# Mutating a minibinder against CoA pyrophosphatase

The target is CoA pyrophosphatase from Lachnospiraceae.

Target sequence: MFKHLNTRIPKRIEQEKDKVSAVMIPLIKKNDGYHILFEVRSNKLSQQPGEICFPGGRREHDETSMETSIRETCEELLISESNIKLYGPLDYFLSPAGLRIDPYLGELVNYDGQYSNDEVSEIFTVPLAFFQNTPPKCYYNKVTMYPTDNFPFDKVPGGKEYPWARGEYEVLFYEYDDRIIWGLTAKILYYNLKMIQ

Starting binder sequence: HRRPKSPFYRLFGRKLDAFIRNSAGMTDAEVRAFFERMYAENAKKADAKERRQLDAFYAKIMALIDAGASKEELGRAFFNAFLGLWKQL

Predicted starting complex, target first:
Amino acid sequence: MFKHLNTRIPKRIEQEKDKVSAVMIPLIKKNDGYHILFEVRSNKLSQQPGEICFPGGRREHDETSMETSIRETCEELLISESNIKLYGPLDYFLSPAGLRIDPYLGELVNYDGQYSNDEVSEIFTVPLAFFQNTPPKCYYNKVTMYPTDNFPFDKVPGGKEYPWARGEYEVLFYEYDDRIIWGLTAKILYYNLKMIQ
Amino acid sequence: HRRPKSPFYRLFGRKLDAFIRNSAGMTDAEVRAFFERMYAENAKKADAKERRQLDAFYAKIMALIDAGASKEELGRAFFNAFLGLWKQL
């Protein structure tokens, strides 16, 4: 009766509700070794203006995350696909709220430093060796449940005193010169460093 | 503009994404079944050229599985095959 379970691959409950984005961690080869390119988001953007991030964006239509990472990098840095040597997928991030970020490692070849002013206010690079030799500082956000205004407290044991699960959310910080690389960008990089060698 | 992305190409890419997401929890039997199913489904959508590409990929993956390749090695081979398809567009 239930033999179909022997060969099925389980999926995560509510996986289809994930908001999927992809990023490219872009390597640039310099005389002193590889550097990682970062963007400073345009102050015109509604989301996270002025924050340091990798090139990337939301997955659109039926494209794969690889295709998203390439498309967004080309759009933001004003390059063609021929300027990208794609190495492969890295470990992805998934938040409790269903934000999924699929990172890819690539190298920008013949890149002249141009970018779209509508999306990017600045680019900069950091030596890969810095990240390899300097651990990030680690801090924590507390995670608690905050029910909506219409939550039916009268239907749960203890009502408003229900002992919701609590946790901590790690927040990482890299400091390089006057740059603060933190949050999801730092986390994605830190946990993928062993594969970027 | 670019060449159209065929139904074969799109399914191949979706199977790659699924493998990346799910493979960590798969047994060896589940990995084999995944690629057997992937092959069967993609073969239905393949034209003659795509079928030759699929057959070559499937032979390589099954040889790697038989040799005890890690899921990381299988994922790399799968990604490189998809990257190859993408480059031909």

All structures and binding effects described here are computed predictions, not experimental measurements.

## Candidate 1

Is D17S worth making in the binder?

Probably not; binding is predicted to fall. D17, in the binder's first helix, forms a salt bridge with the target's R59. Serine has no charge to offer that arginine, which may explain the loss, although the mutant cannot be placed reliably on the target. The starting sequence remains the working design.

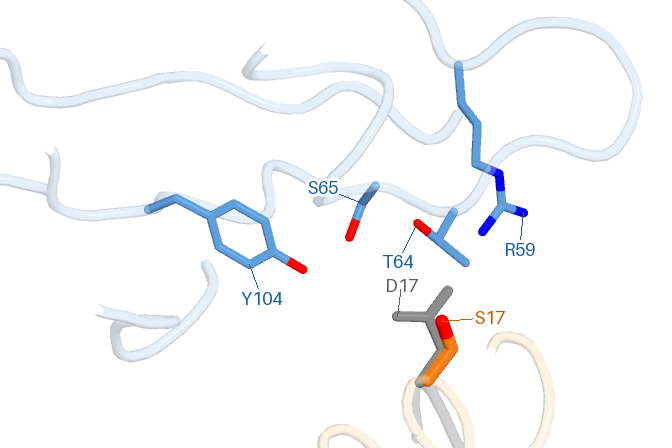
D17S beside target residues R59, T64, S65 and Y104, with the old side chain in gray, the new one in orange and the target's residues in blue. Here and below, any dashes link polar atoms that lie close in one sampled model; the description keeps to bonds found in a majority of the models.

## Candidate 2

Is W86R predicted to strengthen or weaken binding?

It is predicted to weaken it severely. W86, in the binder's fourth helix, lies against the target's M66, E67, I70 and E81. The arginine variant yields no dependable binding arrangement, but a charged group is probably a poor substitute for a broad ring beside methionine and isoleucine. W86 stays.

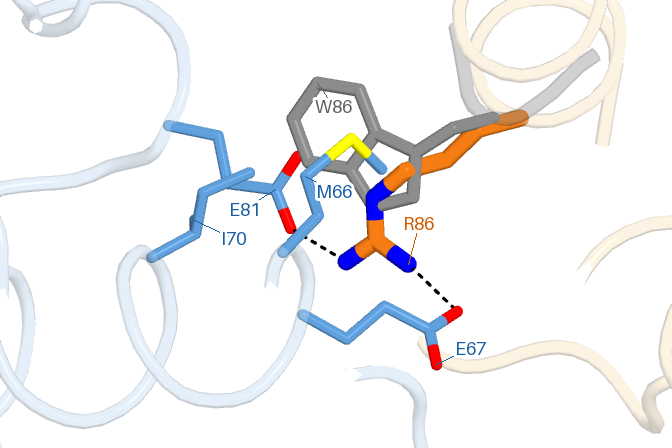
W86R with target residues M66, E67, I70 and E81.

## Candidate 3

Does F34V+F79L loosen or tighten the binder's grip?

The modelled grip loosens. In the second helix, F34 rests against the target's I9, which valine hardly reaches. In the fourth, F79 covers the target's M66, L86, G88, P89 and Y104, whereas leucine only grazes M66, Y87, G88 and P89. The binder's N22 also loses contact with I9. Both smaller side chains seem to leave space unfilled, so neither can be blamed alone. The pair is dropped.

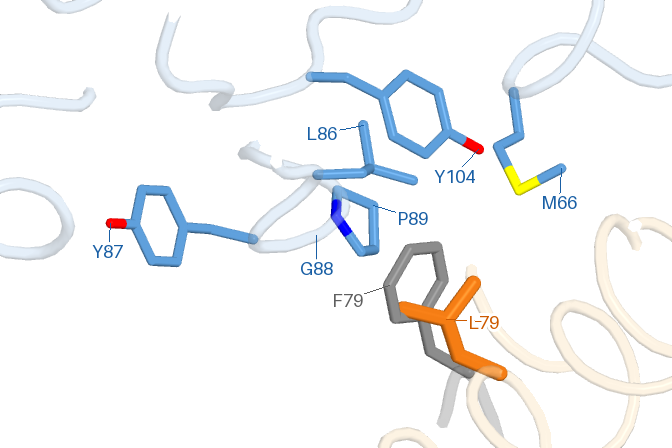
F79L with target residues M66, L86, Y87, G88, P89 and Y104.

## Candidate 4

Would R10I be worthwhile?

Probably, yes. A gain in binding is predicted. R10, in the first helix, leans on the target's loop residue D62 and forms a salt bridge with it. Isoleucine keeps the packing while the binder's R14 takes over the bridge, so the benefit may come from sharing these roles. At the target's I9, the binder's E30 gains contact and N22 loses it. R10I enters the working design.

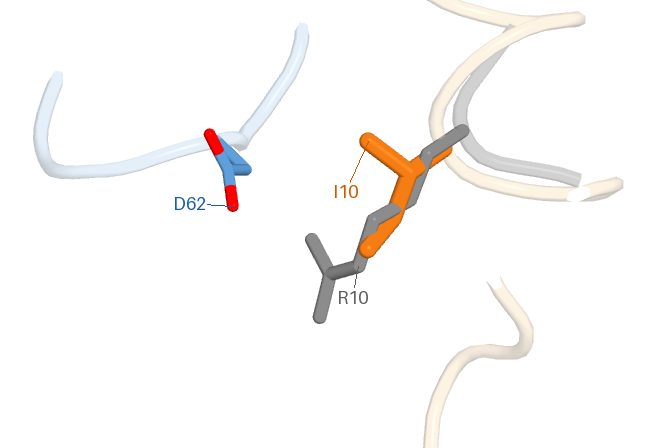
R10I with target residue D62.

## Candidate 5

Should we expect stronger or weaker binding from E30D?

Neither; predicted binding stays about the same. E30, in the second helix, sits against the target's I9, and aspartate does too. Shortening the side chain preserves both charge and contact, which may be why it matters little. The working design keeps E30.

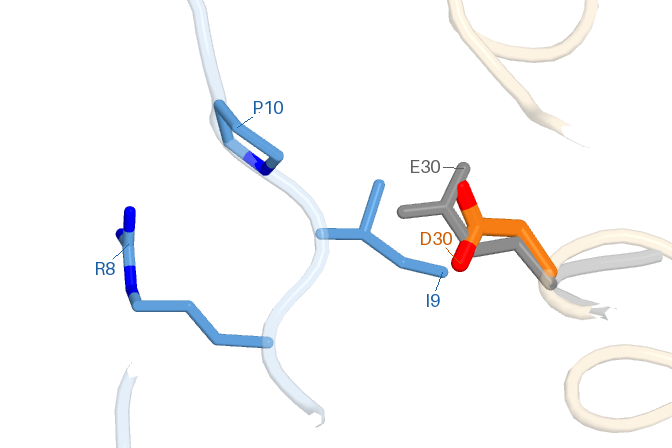
E30D with target residues R8, I9 and P10.

## Candidate 6

What does K5R do to the binder's hold on the target?

The computed hold is essentially unchanged. From this binder loop, either lysine or arginine forms a salt bridge with the target's E67, suggesting that either positive group serves. The binder's E30 slips away from the target's I9 without an evident net cost. K5 is retained.

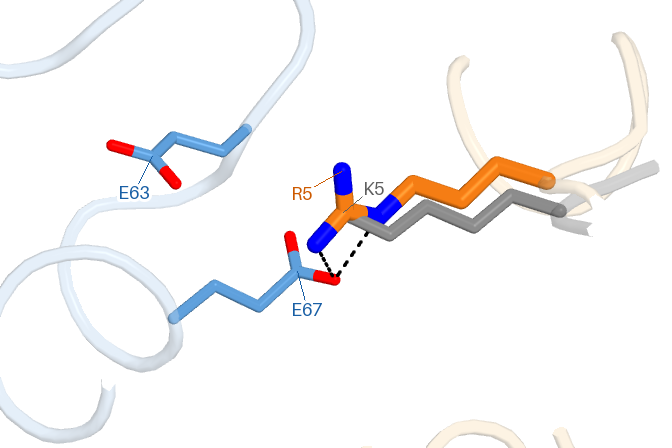
K5R with target residues E63 and E67.

## Candidate 7

Is there a case for I10G?

Probably not, as predicted binding drops. The binder's I10 touches the target's D62, but glycine makes no lasting contact, and the bridge from the binder's R14 to D62 disappears too. Glycine's flexibility may also unsettle the first helix. I10 stays.

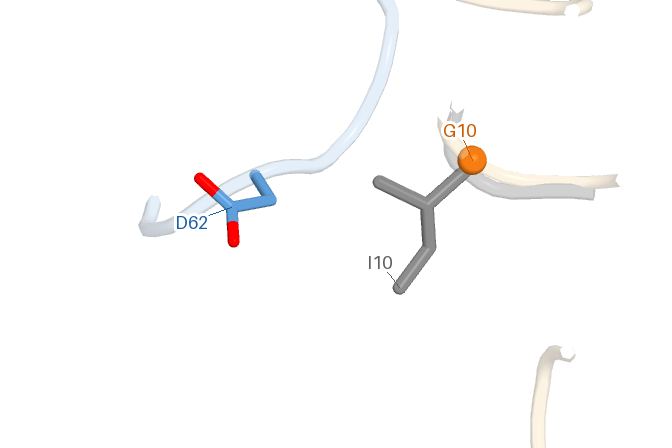
I10G with target residue D62.

## Candidate 8

Is E30Q predicted to strengthen or weaken binding?

It is predicted to strengthen it. Glutamine preserves the second helix's contact with the target's I9 and adds a hydrogen bond to the backbone of neighbouring R8. Unlike charged glutamate or aspartate, its amide can donate a hydrogen bond as well as accept one, which plausibly suits this target loop. E30Q is carried forward.

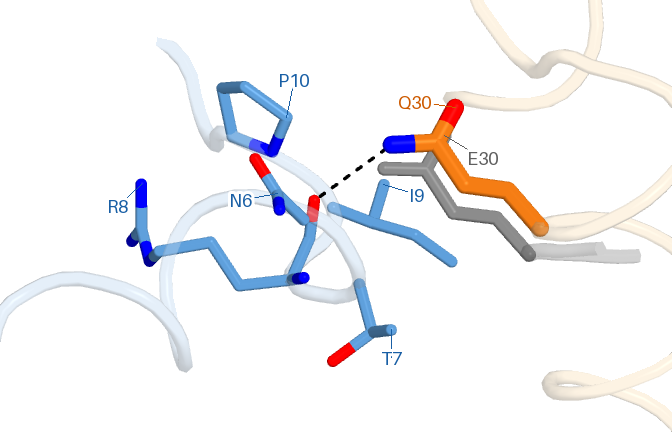
E30Q with target residues N6, T7, R8, I9 and P10.

## Candidate 9

Does W86M weaken or strengthen the grip?

It weakens the predicted grip greatly. Methionine still reaches the target's M66 and I70 but gives up the tryptophan's contacts with E67 and E81. The binder's F79 also parts from the target's Y104. Taken with W86R, this suggests that the site needs a broad ring, and that neither length nor hydrophobicity is enough. The mutation is set aside.

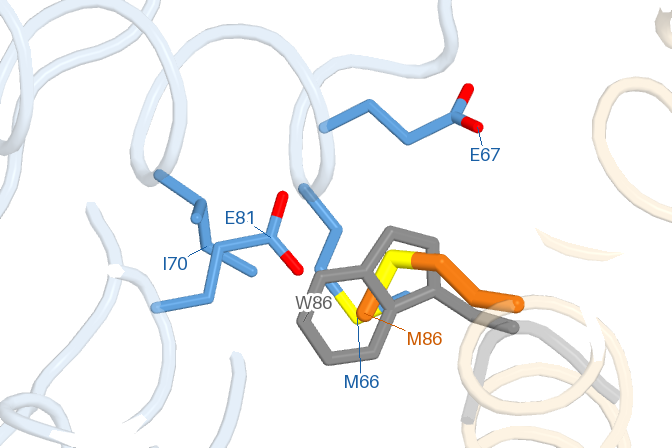
W86M with target residues M66, E67, I70 and E81.

## Candidate 10

Is L83Y worth adopting?

Probably, yes; binding is predicted to improve. L83, in the fourth helix, meets the target's M66. Tyrosine keeps that contact and extends to L86 on a target strand, while the binder's F79 picks up the target's Y87. The larger ring appears to span the space between target helix and strand. L83Y joins the working design.

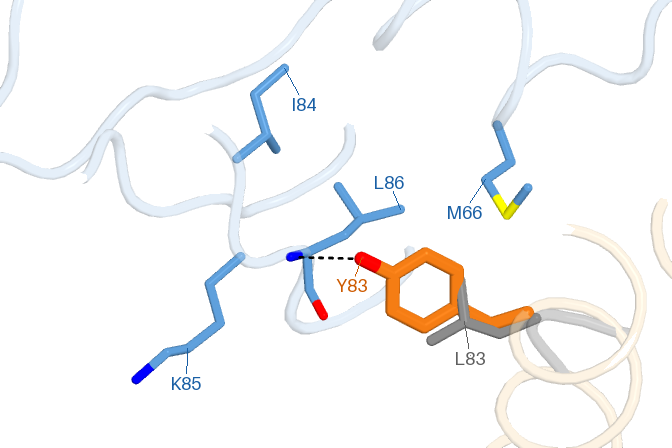
L83Y with target residues M66, I84, K85 and L86.

## Candidate 11

Is binding expected to rise or fall with F79R?

It is expected to fall sharply. The binder's F79 nestles among the target's M66, L86, Y87, G88, P89 and Y104. Arginine hydrogen bonds to the backbone of Y87 but packs only against G88. The binder also loses a backbone hydrogen bond between its R21 and the target's Y92, and its Q30 no longer rests on I9. The new polar bond apparently cannot repay the lost aromatic packing. F79 stays.

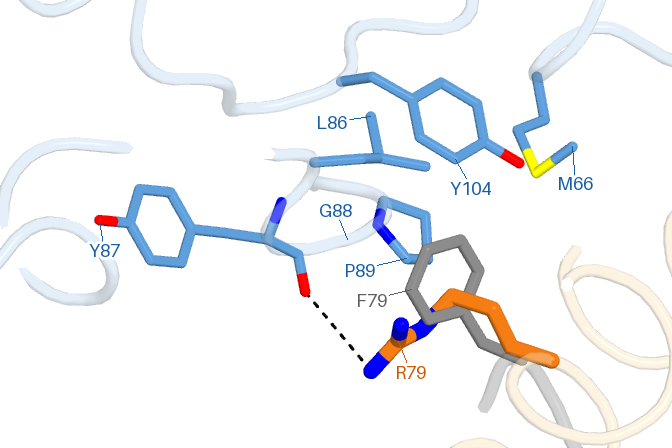
F79R with target residues M66, L86, Y87, G88, P89 and Y104.

## Candidate 12

Does I20L+R76M loosen or tighten the hold?

It tightens the modelled hold. In the first helix, leucine lies against the target's P89, as isoleucine does. In the fourth, R76 has no persistent target contact, while methionine brushes the target's Y87, G88 and P89. The binder's F82 also gains contact with the target's E67. More nonpolar cover around P89 may be the reason, but this candidate cannot divide the credit. Both mutations are carried forward.

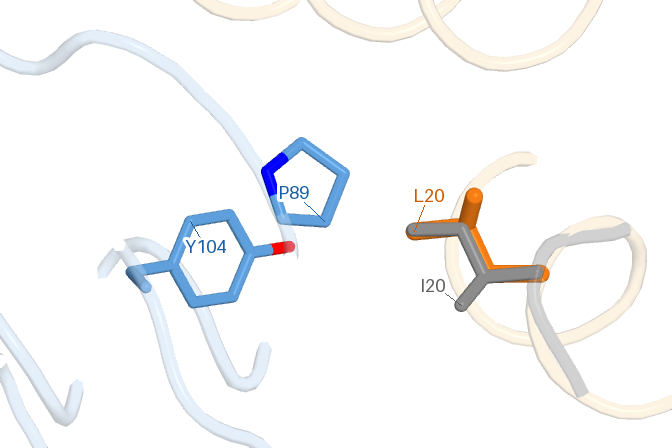
I20L with target residues P89 and Y104.

## Candidate 13

Would E72F be worth making?

Not for binding; little change is expected. Neither glutamate nor phenylalanine at this fourth-helix position keeps in touch with the target, and a ring presumably adds little without a surface to meet. The working design keeps E72.

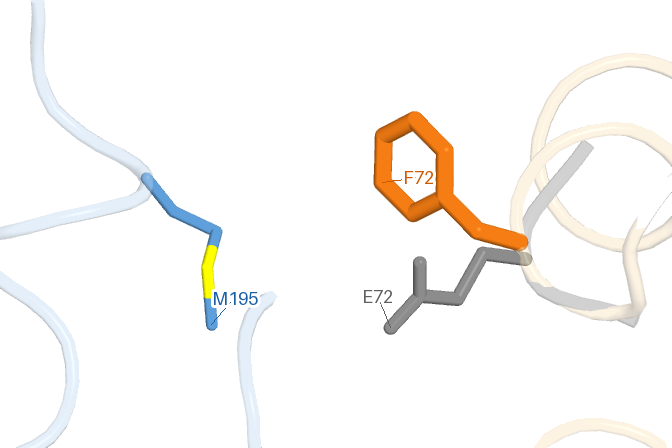
E72F with target residue M195.

## Candidate 14

Is R2H+R21W predicted to strengthen or weaken binding?

Neither; predicted binding is much the same. The binder's loop residue R2 forms a salt bridge with the target's E81, which histidine replaces with a hydrogen bond and packing. In the first helix, R21 touches the target's R100 and brings its positive charge close to both R59 and R100. Tryptophan removes that charge, rests against the target's V20 and R100, and hydrogen bonds to D102. The mutations may offset each other, or each may be neutral. Neither is kept.

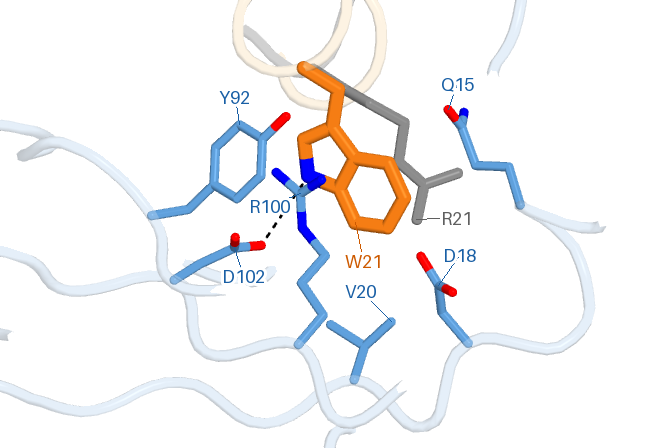
R21W with target residues Q15, D18, V20, Y92, R100 and D102.

## Candidate 15

How does F82S affect the grip?

The predicted grip weakens. F82, in the fourth helix, spreads across the target's T64, M66 and E67, whereas serine only skims M66. A small polar side chain probably leaves too much of this patch uncovered. F82 is retained.

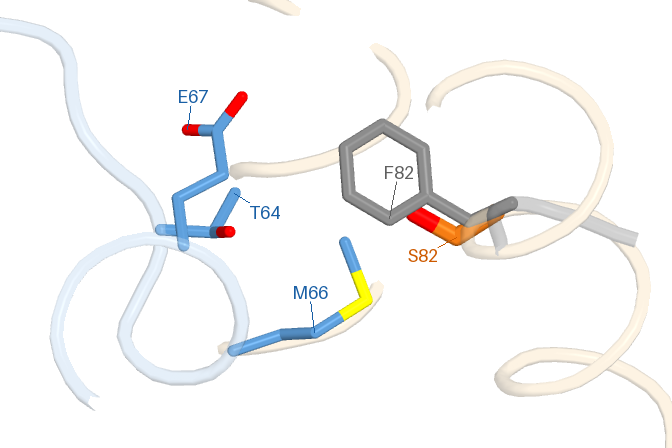
F82S with target residues T64, M66 and E67.

## Candidate 16

Is M76V a worthwhile mutation?

Probably not; a loss of binding is predicted. The binder's M76 lightly contacts the target's Y87, G88 and P89, but valine keeps none of these contacts, and the binder's F82 loses the target's E67. Methionine's reach may matter, and branched valine is also less suited to a helix. M76 stays.

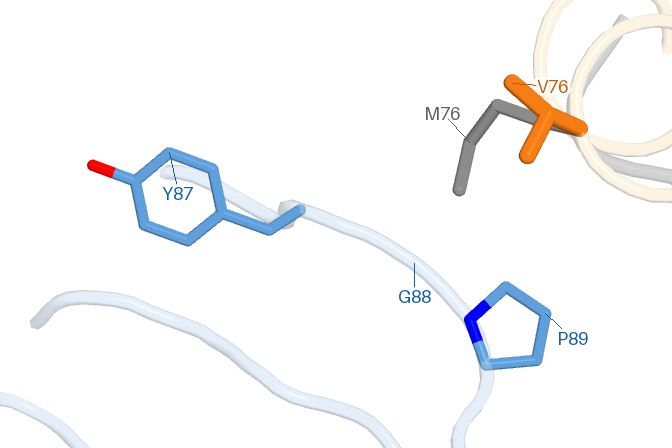
M76V with target residues Y87, G88 and P89.

## The resulting design

The best design overall is candidate 12, which carries R10I+I20L+E30Q+R76M+L83Y. It is predicted to bind far better than the start, and its interface is modelled with confidence.

Final binder sequence: HRRPKSPFYILFGRKLDAFLRNSAGMTDAQVRAFFERMYAENAKKADAKERRQLDAFYAKIMALIDAGASKEELGMAFFNAFYGLWKQL

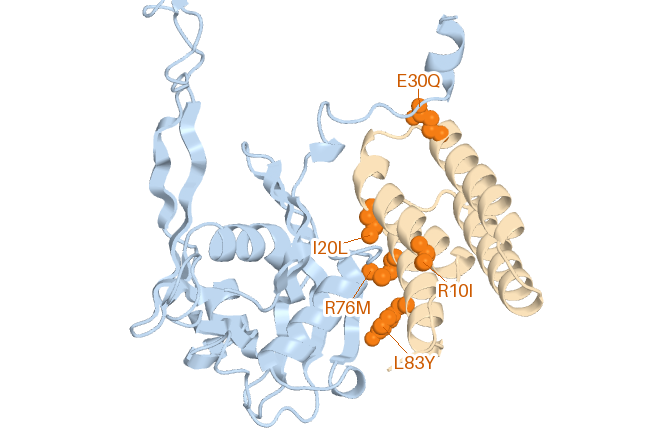
The whole final complex, with the target in pale blue, the binder in pale orange and the side chains that differ from the start as orange spheres.

## What this target wants from a binder

The predictions favor large aromatic side chains along the binder's fourth helix, gathered around the target's M66 and the strand from L86 to P89. F79 and W86 are the costliest to replace, with F82 and Y83 extending the covered surface. L20 and M76 are favored as a pair beside the target's P89.

Around this core, the predictions favor well-matched polar groups: an acid at binder position 17 for the target's R59, and an amide at 30 for the backbone of the target's R8. Isoleucine at 10 packs against the target's D62 while the binder's R14 supplies the charge. At position 5, either lysine or arginine pairs with the target's E67.

The mutations to avoid, by these predictions, put arginine at 79 or 86, shrink the core aromatics, remove the acid at 17, or cut back to glycine at 10 or valine at 76. A ring that does not reach the target, as at 72, offers no expected gain.